Q: Which surface of the target does this minibinder cover?

A: It covers a mostly helical face of a DUF4145 domain-containing protein from Methanomicrobiaceae, a hydrophobic patch bordered by charged residues and loops. All structures and binding outcomes here are computed, not measured.

Q: The target sequence is: MPLTIDDFRRELGECLTRAEASGMTEITIRAGDLHKALSGCYGSNHRMPVCCSAMYQAMEIGDEIVKAPLKGRGANLYIRYHLPRPGAVERQENLRQVLPRSPEPQVFADLEYLMLRHPEYAALDQIRDLARATPATVVSICRTIAEHITRMVCTRQGIQVKRMTLDEMCGIVKAYEFLDSRALAYLNTLRIMGNKAVHAEAEFLEQDRIIICSILHEYLLAVLEEDLI

The starting binder is: MRRRRRRLFRLFSSFFERFDGDDLEELYRAYRKMYRELRYEIGRNGSPRSEFLLWIAYIFIRIIERILLRRFRRRRR

Backbone model:
């Protein structure tokens, strides 16, 4: 009888449940091992793609693809699953807490408040432009503000950055670990999206404005909370 | 509620879809590191702020993984 994706889903679920009951906080599953456990016939790979699909579809927040073959399916697909697995209620509750408030007016007010506490920022007038500018211009302005903030971080650490680009400074802050992981993640997002806006490499929508402004706000908070400027 | 959640995921997905595969891999690693460090901090000294940041990292990681998986499946046509 041919094995189905549901057969592999069931076997994987049982493996994760046993690991969780044992008190493990994570487990790495190799596709070849999962396939062998269910097929009973080592060396037969005719259901390996179905096995790999079940493994990819089972991924939740926090899970990692540790290793994947070149084409993404094969016995040497390794996925690390974090334990315990989130339940349906937990997944919904996490999502409910993530749903944004009506952020546009509040984000701009919060940004203005934070920047007024640091009047040395050259981009202060640009904050007022965020409310009126097109989405692409907002993305570009947020990049510029992030650049000024990052320059201040580097300068406070004694690094000469006067003519460095944002890309160069991102390398510096990463190499010297001036920023914690969340600040670095926000900065990279602002840099990459901002570069696309400057080069007109993407079409931007109204919702992009709100998202990038929110990421800038979180970057500013991360920097200020750690007294980096 | 279900419509709002689907719309929110669509908005974030649209945002991250603009990144090429190399950029998405870079951001994936960054938000994964953020998530791990926040989980460690919450285990020692949790706060509403830390939990909110963990949630942000959680949603971004999930969206990026879904985009990468979809693009991976498309290449295998």
């Amino acid at each position: 009888m041919p094995l189905t994706i549901d057969d592999f889903r069931r076997e994987l679920g049982e493996c994760l449940t046993r690991a969780e009951a044992s008190g493990m906080t994570e487990i790495t599953i190799r596709a070849g091992d999962l396939h062998k456990a269910l097929s009973g016939c080592y060396g037969s790979n005719h259901r390996m793609p179905v096995c790999c699909s079940a493994m990819y579809q089972a991924m939740e927040i926090g899970d990692e693809i540790v290793k994947a073959p070149l084409k993404g399916r094969g016995a040497n697909l390794y996925i690390r699953y974090h334990l315990p697995r989130p339940g349906a209620v937990e997944r919904q509750e996490n999502l409910r807490q993530v749903l944004p408030r009506s952020p546009e007016p509040q984000v701009f007010a919060d940004l203005e408040y934070l920047m007024l506490r640091h009047p040395e920022y050259a981009a202060l007038d640009q904050i007022r432009d965020l409310a009126r500018a097109t989405p692409a211009t907002v993305v570009s302005i947020c990049r510029t503000i992030a650049e000024h903030i990052t320059r201040m971080v580097c300068t406070r650490q004694g690094i000469q950055v006067k003519r460095m680009t944002l890309d160069e400074m991102c390398g510096i802050v990463k190499a010297y670990e001036f920023l914690d992981s969340r600040a670095l993640a926000y900065l990279n997002t602002l840099r990459i999206m901002g570069n696309k806006a400057v080069h007109a490499e993407a079409e931007f929508l109204e919702q992009d404005r709100i998202i990038i402004c929110s990421i800038l706000h979180e970057y500013l908070l991360a920097v200020l909370e750690e007294d980096l400027i | 509620m279900r419509r709002r959640r689907r719309r929110l995921f669509r908005l974030f997905s649209s945002f991250f879809e603009r990144f090429d595969g190399d950029d998405l891999e870079e951001l994936y690693r960054a938000y994964r590191k953020m998530y791990r460090e926040l989980r460690y901090e919450i285990g020692r000294n949790g706060s509403p702020r830390s939990e909110f940041l963990l949630w942000i990292a959680y949603i971004f990681i999930r969206i990026i993984e879904r985009i990468l998986l979809r693009r991976f499946r498309r290449r295998r046509r």

What does R5Y/F15Y/L53K do to it?

A: It brings a large predicted loss. Originally, binder Arg5 rests on target Leu95, Leu53 on target Arg182, and Phe15 among target Thr189, Met193, Ile211, Ile212 and Ile215. The variant cannot be placed reliably. Burying a tyrosine hydroxyl may be costly, but no single mutation can be blamed.

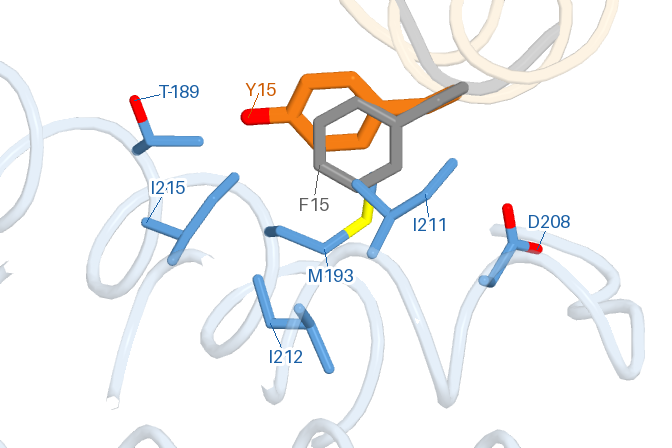
F15Y is overlaid on the earlier pose, old side chain gray and new orange, with target residues including Met193 and Ile211 in blue. Each close-up shows one of several predicted models, with close polar atoms joined by dashes; the text follows the consensus of the predictions, so the two can differ.

Q: What about F15L alone?

A: It is expected to hurt, and the pose is uncertain. Leucine keeps this first-helix position hydrophobic, but probably fills the pocket less fully than a phenyl ring.

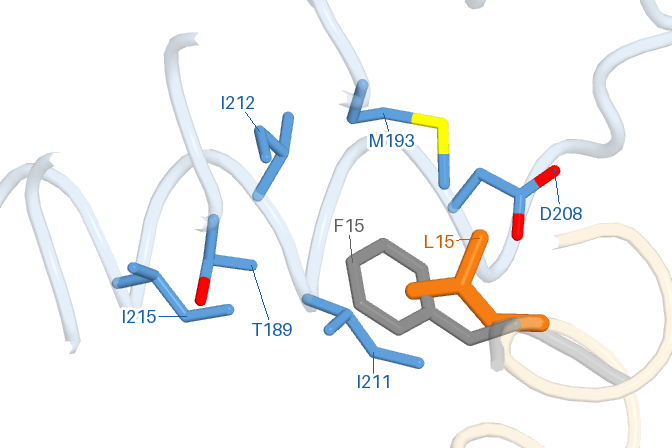
F15L is overlaid among target Thr189, Met193, Ile211, Ile212 and Ile215.

Q: How does A57E fare?

A: The predicted loss is large. Ala57, in the binder's third helix, has no stable target contact, and the variant has no dependable pose. Contacts do not explain this, though a longer, charged side chain may fit poorly.

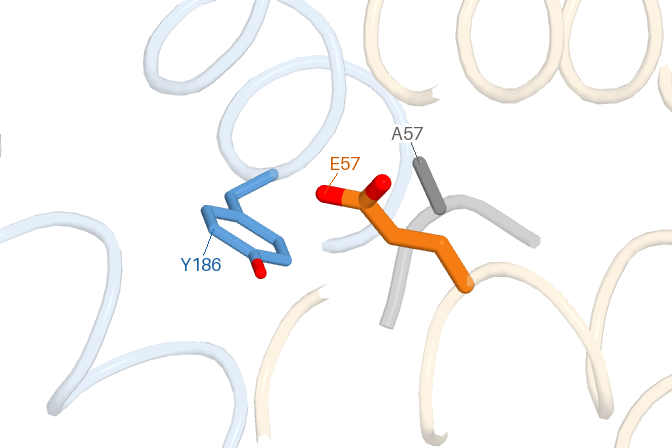
A57E is shown with target Tyr186.

Q: And L11V/F12L/F19Y?

A: That is a predicted loss. Binder Leu11 originally meets target Gln207, Phe12 meets target Ile211, and Phe19, in a loop, covers target Ile192 and Met193. The new arrangement is unclear, but smaller side chains and an added hydroxyl could together loosen hydrophobic packing.

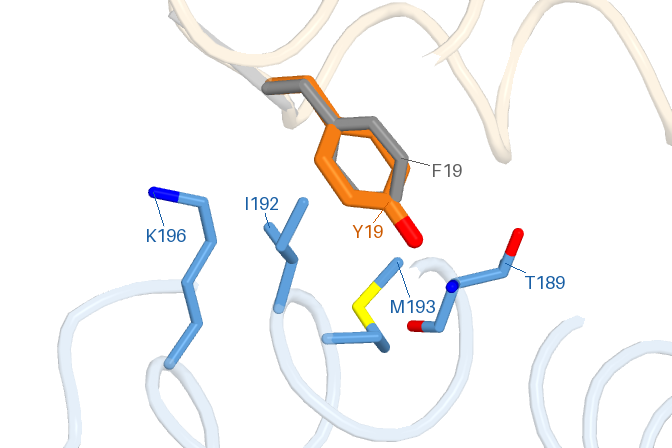
F19Y is overlaid beside target Ile192, Met193 and Lys196.

Q: What does I59P do?

A: It is expected to hurt. Binder Ile59 makes no lasting target contact, yet the variant docks ambiguously. Proline lacks the backbone hydrogen bond donor a helix uses, so it may distort the third helix.

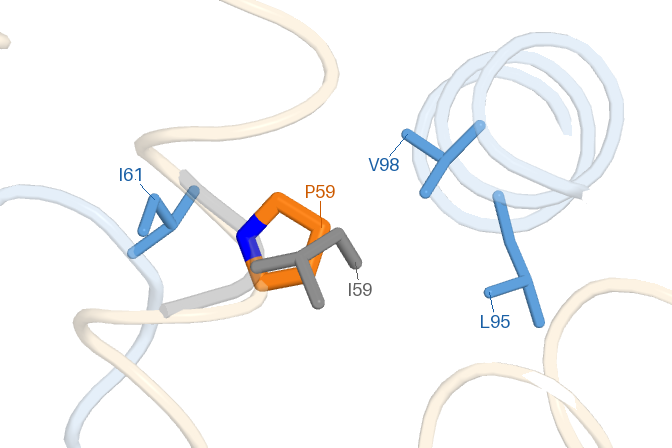
I59P is overlaid near target Ile61, Leu95 and Val98.

Q: How about L27Q/F72W?

A: The pair gives a predicted loss, with no trustworthy pose. Leu27, in the binder's second helix, lies against target Asn188, Thr189 and Ile192, whereas binder Phe72 only grazes target Arg73. Making a packed leucine polar is a plausible cause, though the tryptophan may contribute.

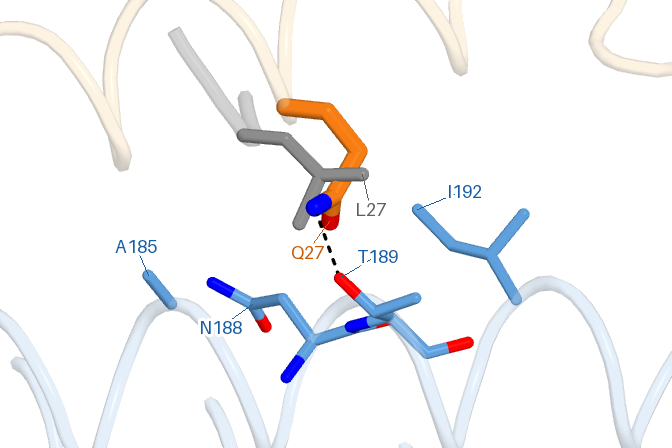
L27Q appears with target Ala185, Asn188, Thr189 and Ile192.

Q: What happens with Y31K?

A: It is expected to hurt badly. Binder Tyr31 lies over target Ala185 and Tyr186 and hydrogen-bonds to target Thr189. Lysine's placement is unresolved, but it presumably puts charge where a flat ring fits better.

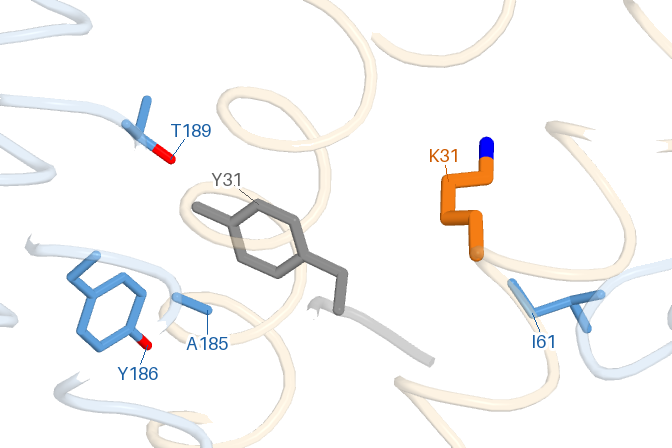
Y31K is overlaid beside target Ala185, Tyr186 and Thr189.

Q: And R18M/Y35D/R76K?

A: A large predicted loss follows, without a reliable pose. Binder Arg18 touches target Met193 and Ala202, hydrogen-bonds to the target's Glu203 backbone and forms a salt bridge with its Asp208. Binder Tyr35 only brushes target Gly62, and Arg76 has no regular partner. Methionine cannot keep the salt bridge, although aspartate at 35 might also destabilize the binder.

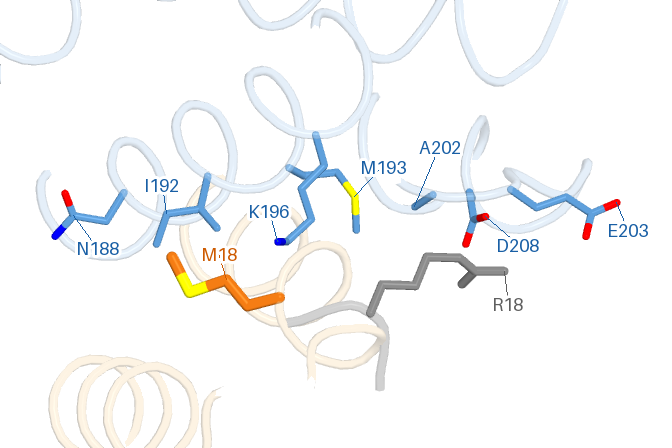
R18M is overlaid near target Met193, Ala202, Glu203 and Asp208.

Q: What of F19Y/M34N/L69F?

A: This variant is expected to hurt. Binder Phe19 normally covers target Ile192 and Met193, and Met34 sits against target Arg182 and Tyr186, while Leu69 has no consistent contact. The new contacts are uncertain, but added polarity at the packed positions may be responsible.

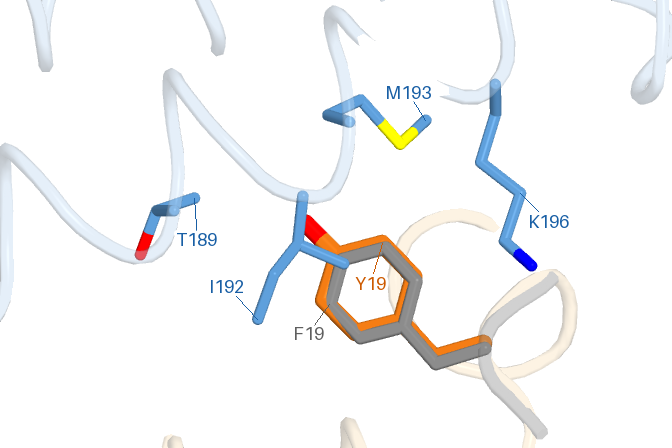
F19Y is shown with target Thr189, Ile192, Met193 and Lys196.

Q: What does R18K do?

A: It gives a large predicted gain and replaces the starting binder as the working design. Lys18 keeps the salt bridge to target Asp208 and the packing on Met193 and Ala202, loses the backbone hydrogen bond, and adds target Phe204. Elsewhere, binder Leu8 reaches target Leu95 and Phe52 reaches target Gln97, though Arg5 nears the like-charged target Arg91. A slimmer positive side chain may fit this edge better.

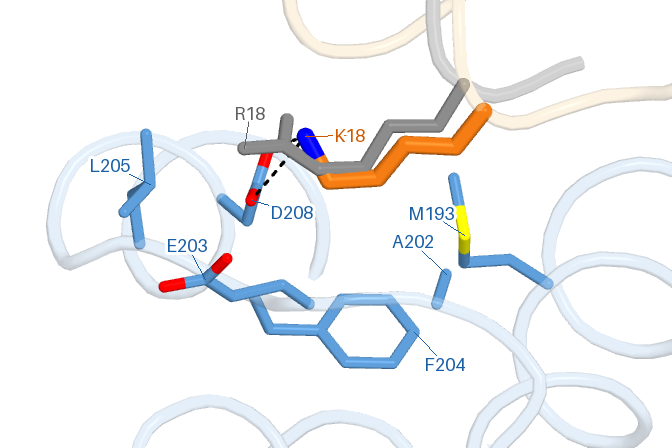
R18K appears with target Met193, Ala202, Phe204 and Asp208.

Q: With Lys18 in place, how does R49Q fare?

A: It is a predicted loss. Arg49, in the binder's third helix, forms salt bridges with target Glu218 and Glu225, despite lying near target Arg182. Glutamine holds no stable contact, and binder Phe52 leaves target Gln97. The attraction apparently outweighs the repulsion.

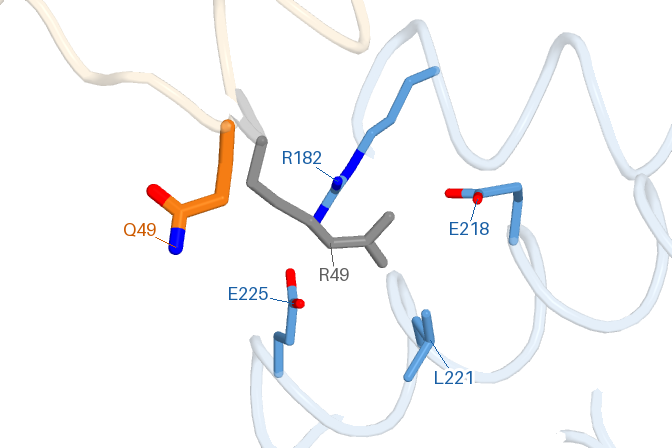
R49Q is shown with target Arg182, Glu218, Leu221 and Glu225.

Q: And M34F?

A: It is expected to help, and joins the working design. Phe34 retains methionine's contacts with target Arg182 and Tyr186 and extends to Ser181 and Ala185, while binder Phe52 picks up target Asn94. A broad, rigid ring probably covers this stretch of helix more completely.

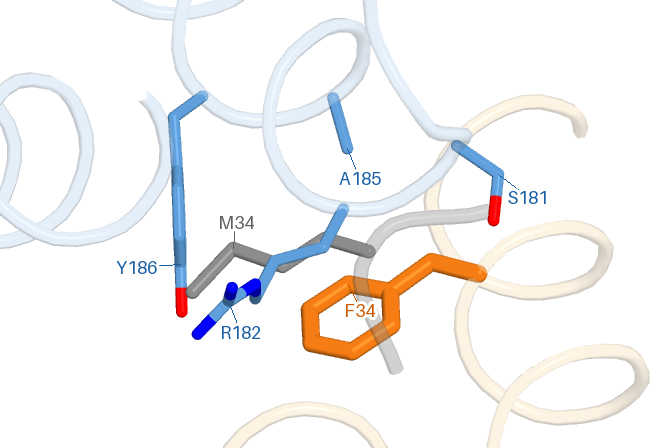
M34F appears against target Ser181, Arg182, Ala185 and Tyr186.

Q: What about R4Q?

A: Predicted binding is essentially unchanged, so Arg4 stays. It only skims target Gln92, and glutamine finds no lasting partner. The binder shifts and sheds contacts with target Asn94 and Leu95, suggesting that these matter little.

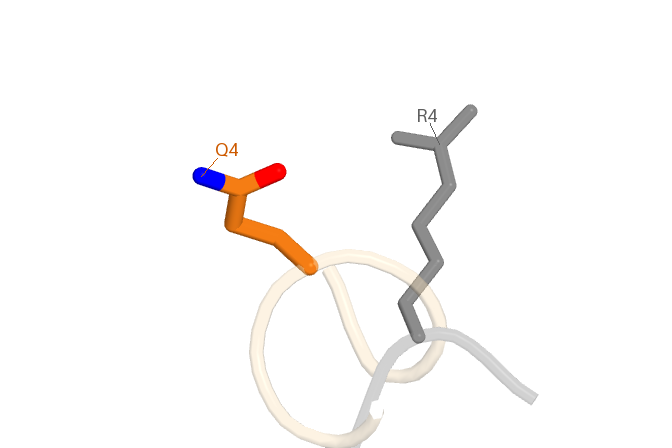
R4Q is shown in overlay, with no target residue close enough to draw.

Q: What does R49K do?

A: It is expected to hurt greatly. Lys49 keeps the salt bridge to target Glu225 and remains near target Arg182, but loses Glu218 as the pose moves. Taken with the glutamine variant, this suggests that spanning the glutamates takes arginine's reach and forked tip as well as its charge.

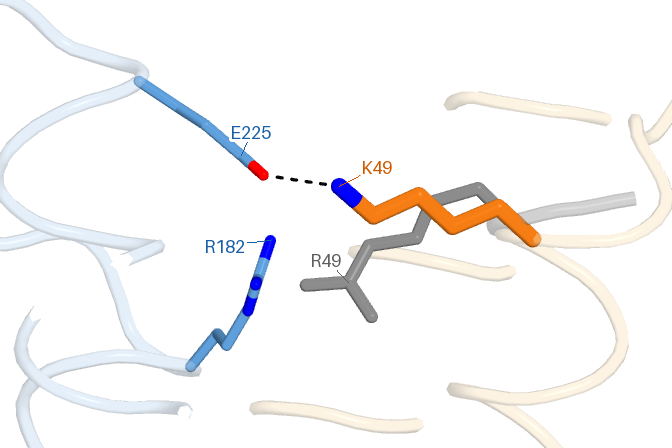
R49K is shown in overlay with target Arg182 and Glu225.

Q: How about K33V?

A: The outcome is a large predicted loss. Binder Lys33 leans on target Ser181, which valine hardly reaches. The binder moves, losing contacts with target Asn94 and Leu95 and the bridge from Arg49 to target Glu225. Valine's shortness and modest helix preference may both contribute.

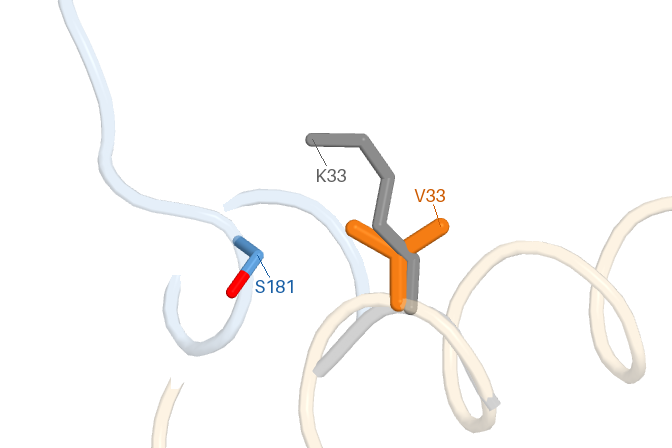
K33V is shown in overlay beside target Ser181.

Q: And A30L/E37D?

A: Together they give a predicted gain, and both are carried forward. Binder Leu30 keeps alanine's contact with target Ala185 and adds Asn188, while Asp37 preserves the hydrogen bond to target Ser181. The pose shifts, giving up some contact with target Asn94 and Leu95. Leucine may fill spare room, but neither mutation is tested alone.

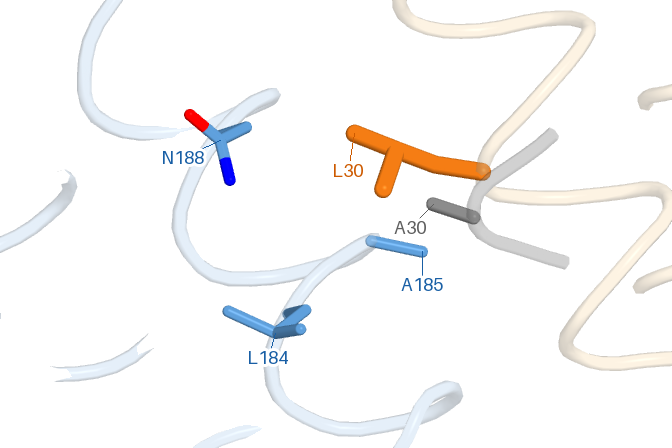
A30L appears with target Leu184, Ala185 and Asn188.

Q: What happens with F12L/F19L/L53N?

A: The set is expected to help and enters the working design. Binder Leu12 keeps target Ile211 and adds Leu99. Binder Leu19 keeps target Ile192 and Met193 and adds Lys196. Binder Asn53 still touches target Arg182 and now hydrogen-bonds to Tyr186. As the pose adjusts, binder Lys18 bonds to the target's Glu203 backbone and Glu26 meets target Ile192. The credit cannot be divided, and F12L also appears in an earlier losing variant, so context may matter.

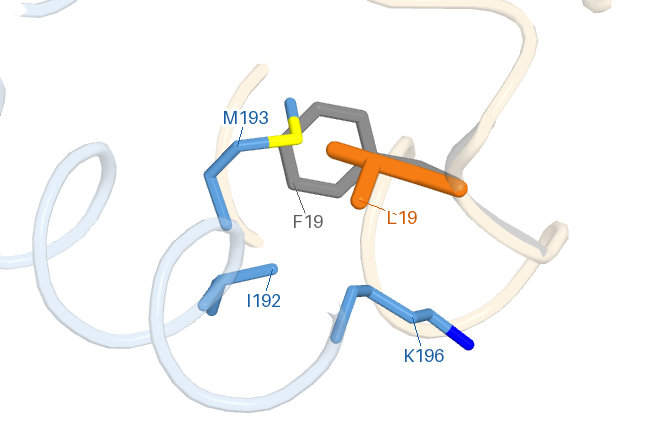
F19L is shown in overlay with target Ile192, Met193 and Lys196.

Q: What does G21D do?

A: It is predicted to be neutral and is not kept. The pose moves, but neither residue at this second-helix position steadily engages the target.

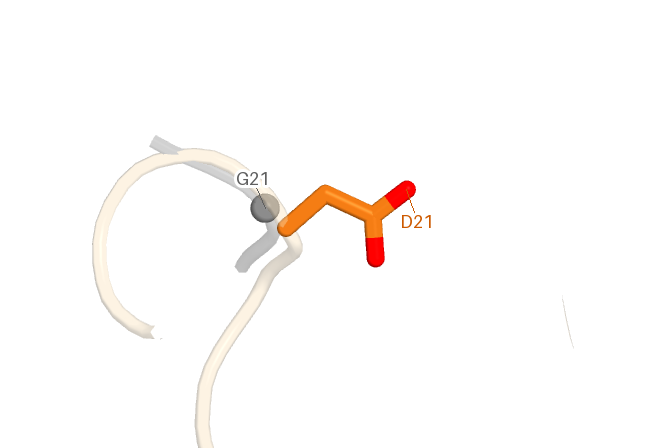
G21D is shown with no target residue near enough to draw.

Q: Which design is best overall?

A: The one carrying F12L/R18K/F19L/A30L/M34F/E37D/L53N, a large predicted gain over the start, with a confidently modelled interface.

Its sequence is: MRRRRRRLFRLLSSFFEKLDGDDLEELYRLYRKFYRDLRYEIGRNGSPRSEFNLWIAYIFIRIIERILLRRFRRRRR

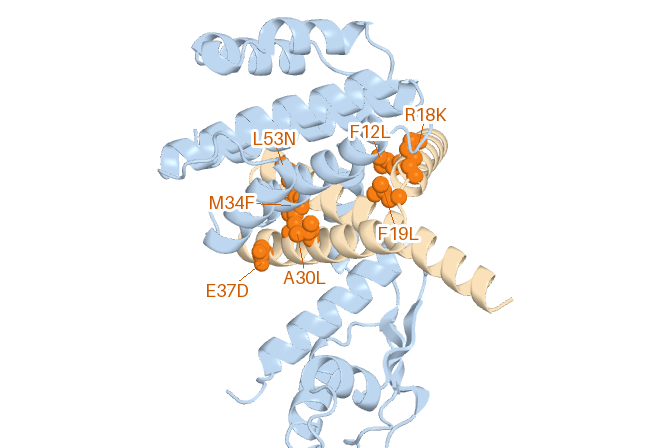
The final complex has the target in pale blue and the binder in pale orange, with mutated side chains as orange spheres.

Q: What does this target want from a binder?

A: The predictions favor a hydrophobic center, with binder Phe15 in the pocket around target Met193 and Ile211, and binder Tyr31 and Phe34 over target Ala185 and Tyr186. They also favor leucines at binder positions 12, 19, 27 and 30 and hydrogen-bonding side chains at 37 and 53, though that evidence comes from combined mutations.

At the rim, they favor lysine at 18 for target Asp208, arginine at 49 for target Glu218 and Glu225, and lysine over valine at 33. They disfavor shrinking Phe15, adding charge or polarity to the hydrophobic center, glutamate at 57 and proline at 59. Lysine and arginine are not interchangeable here, since each site appears to prefer its own shape.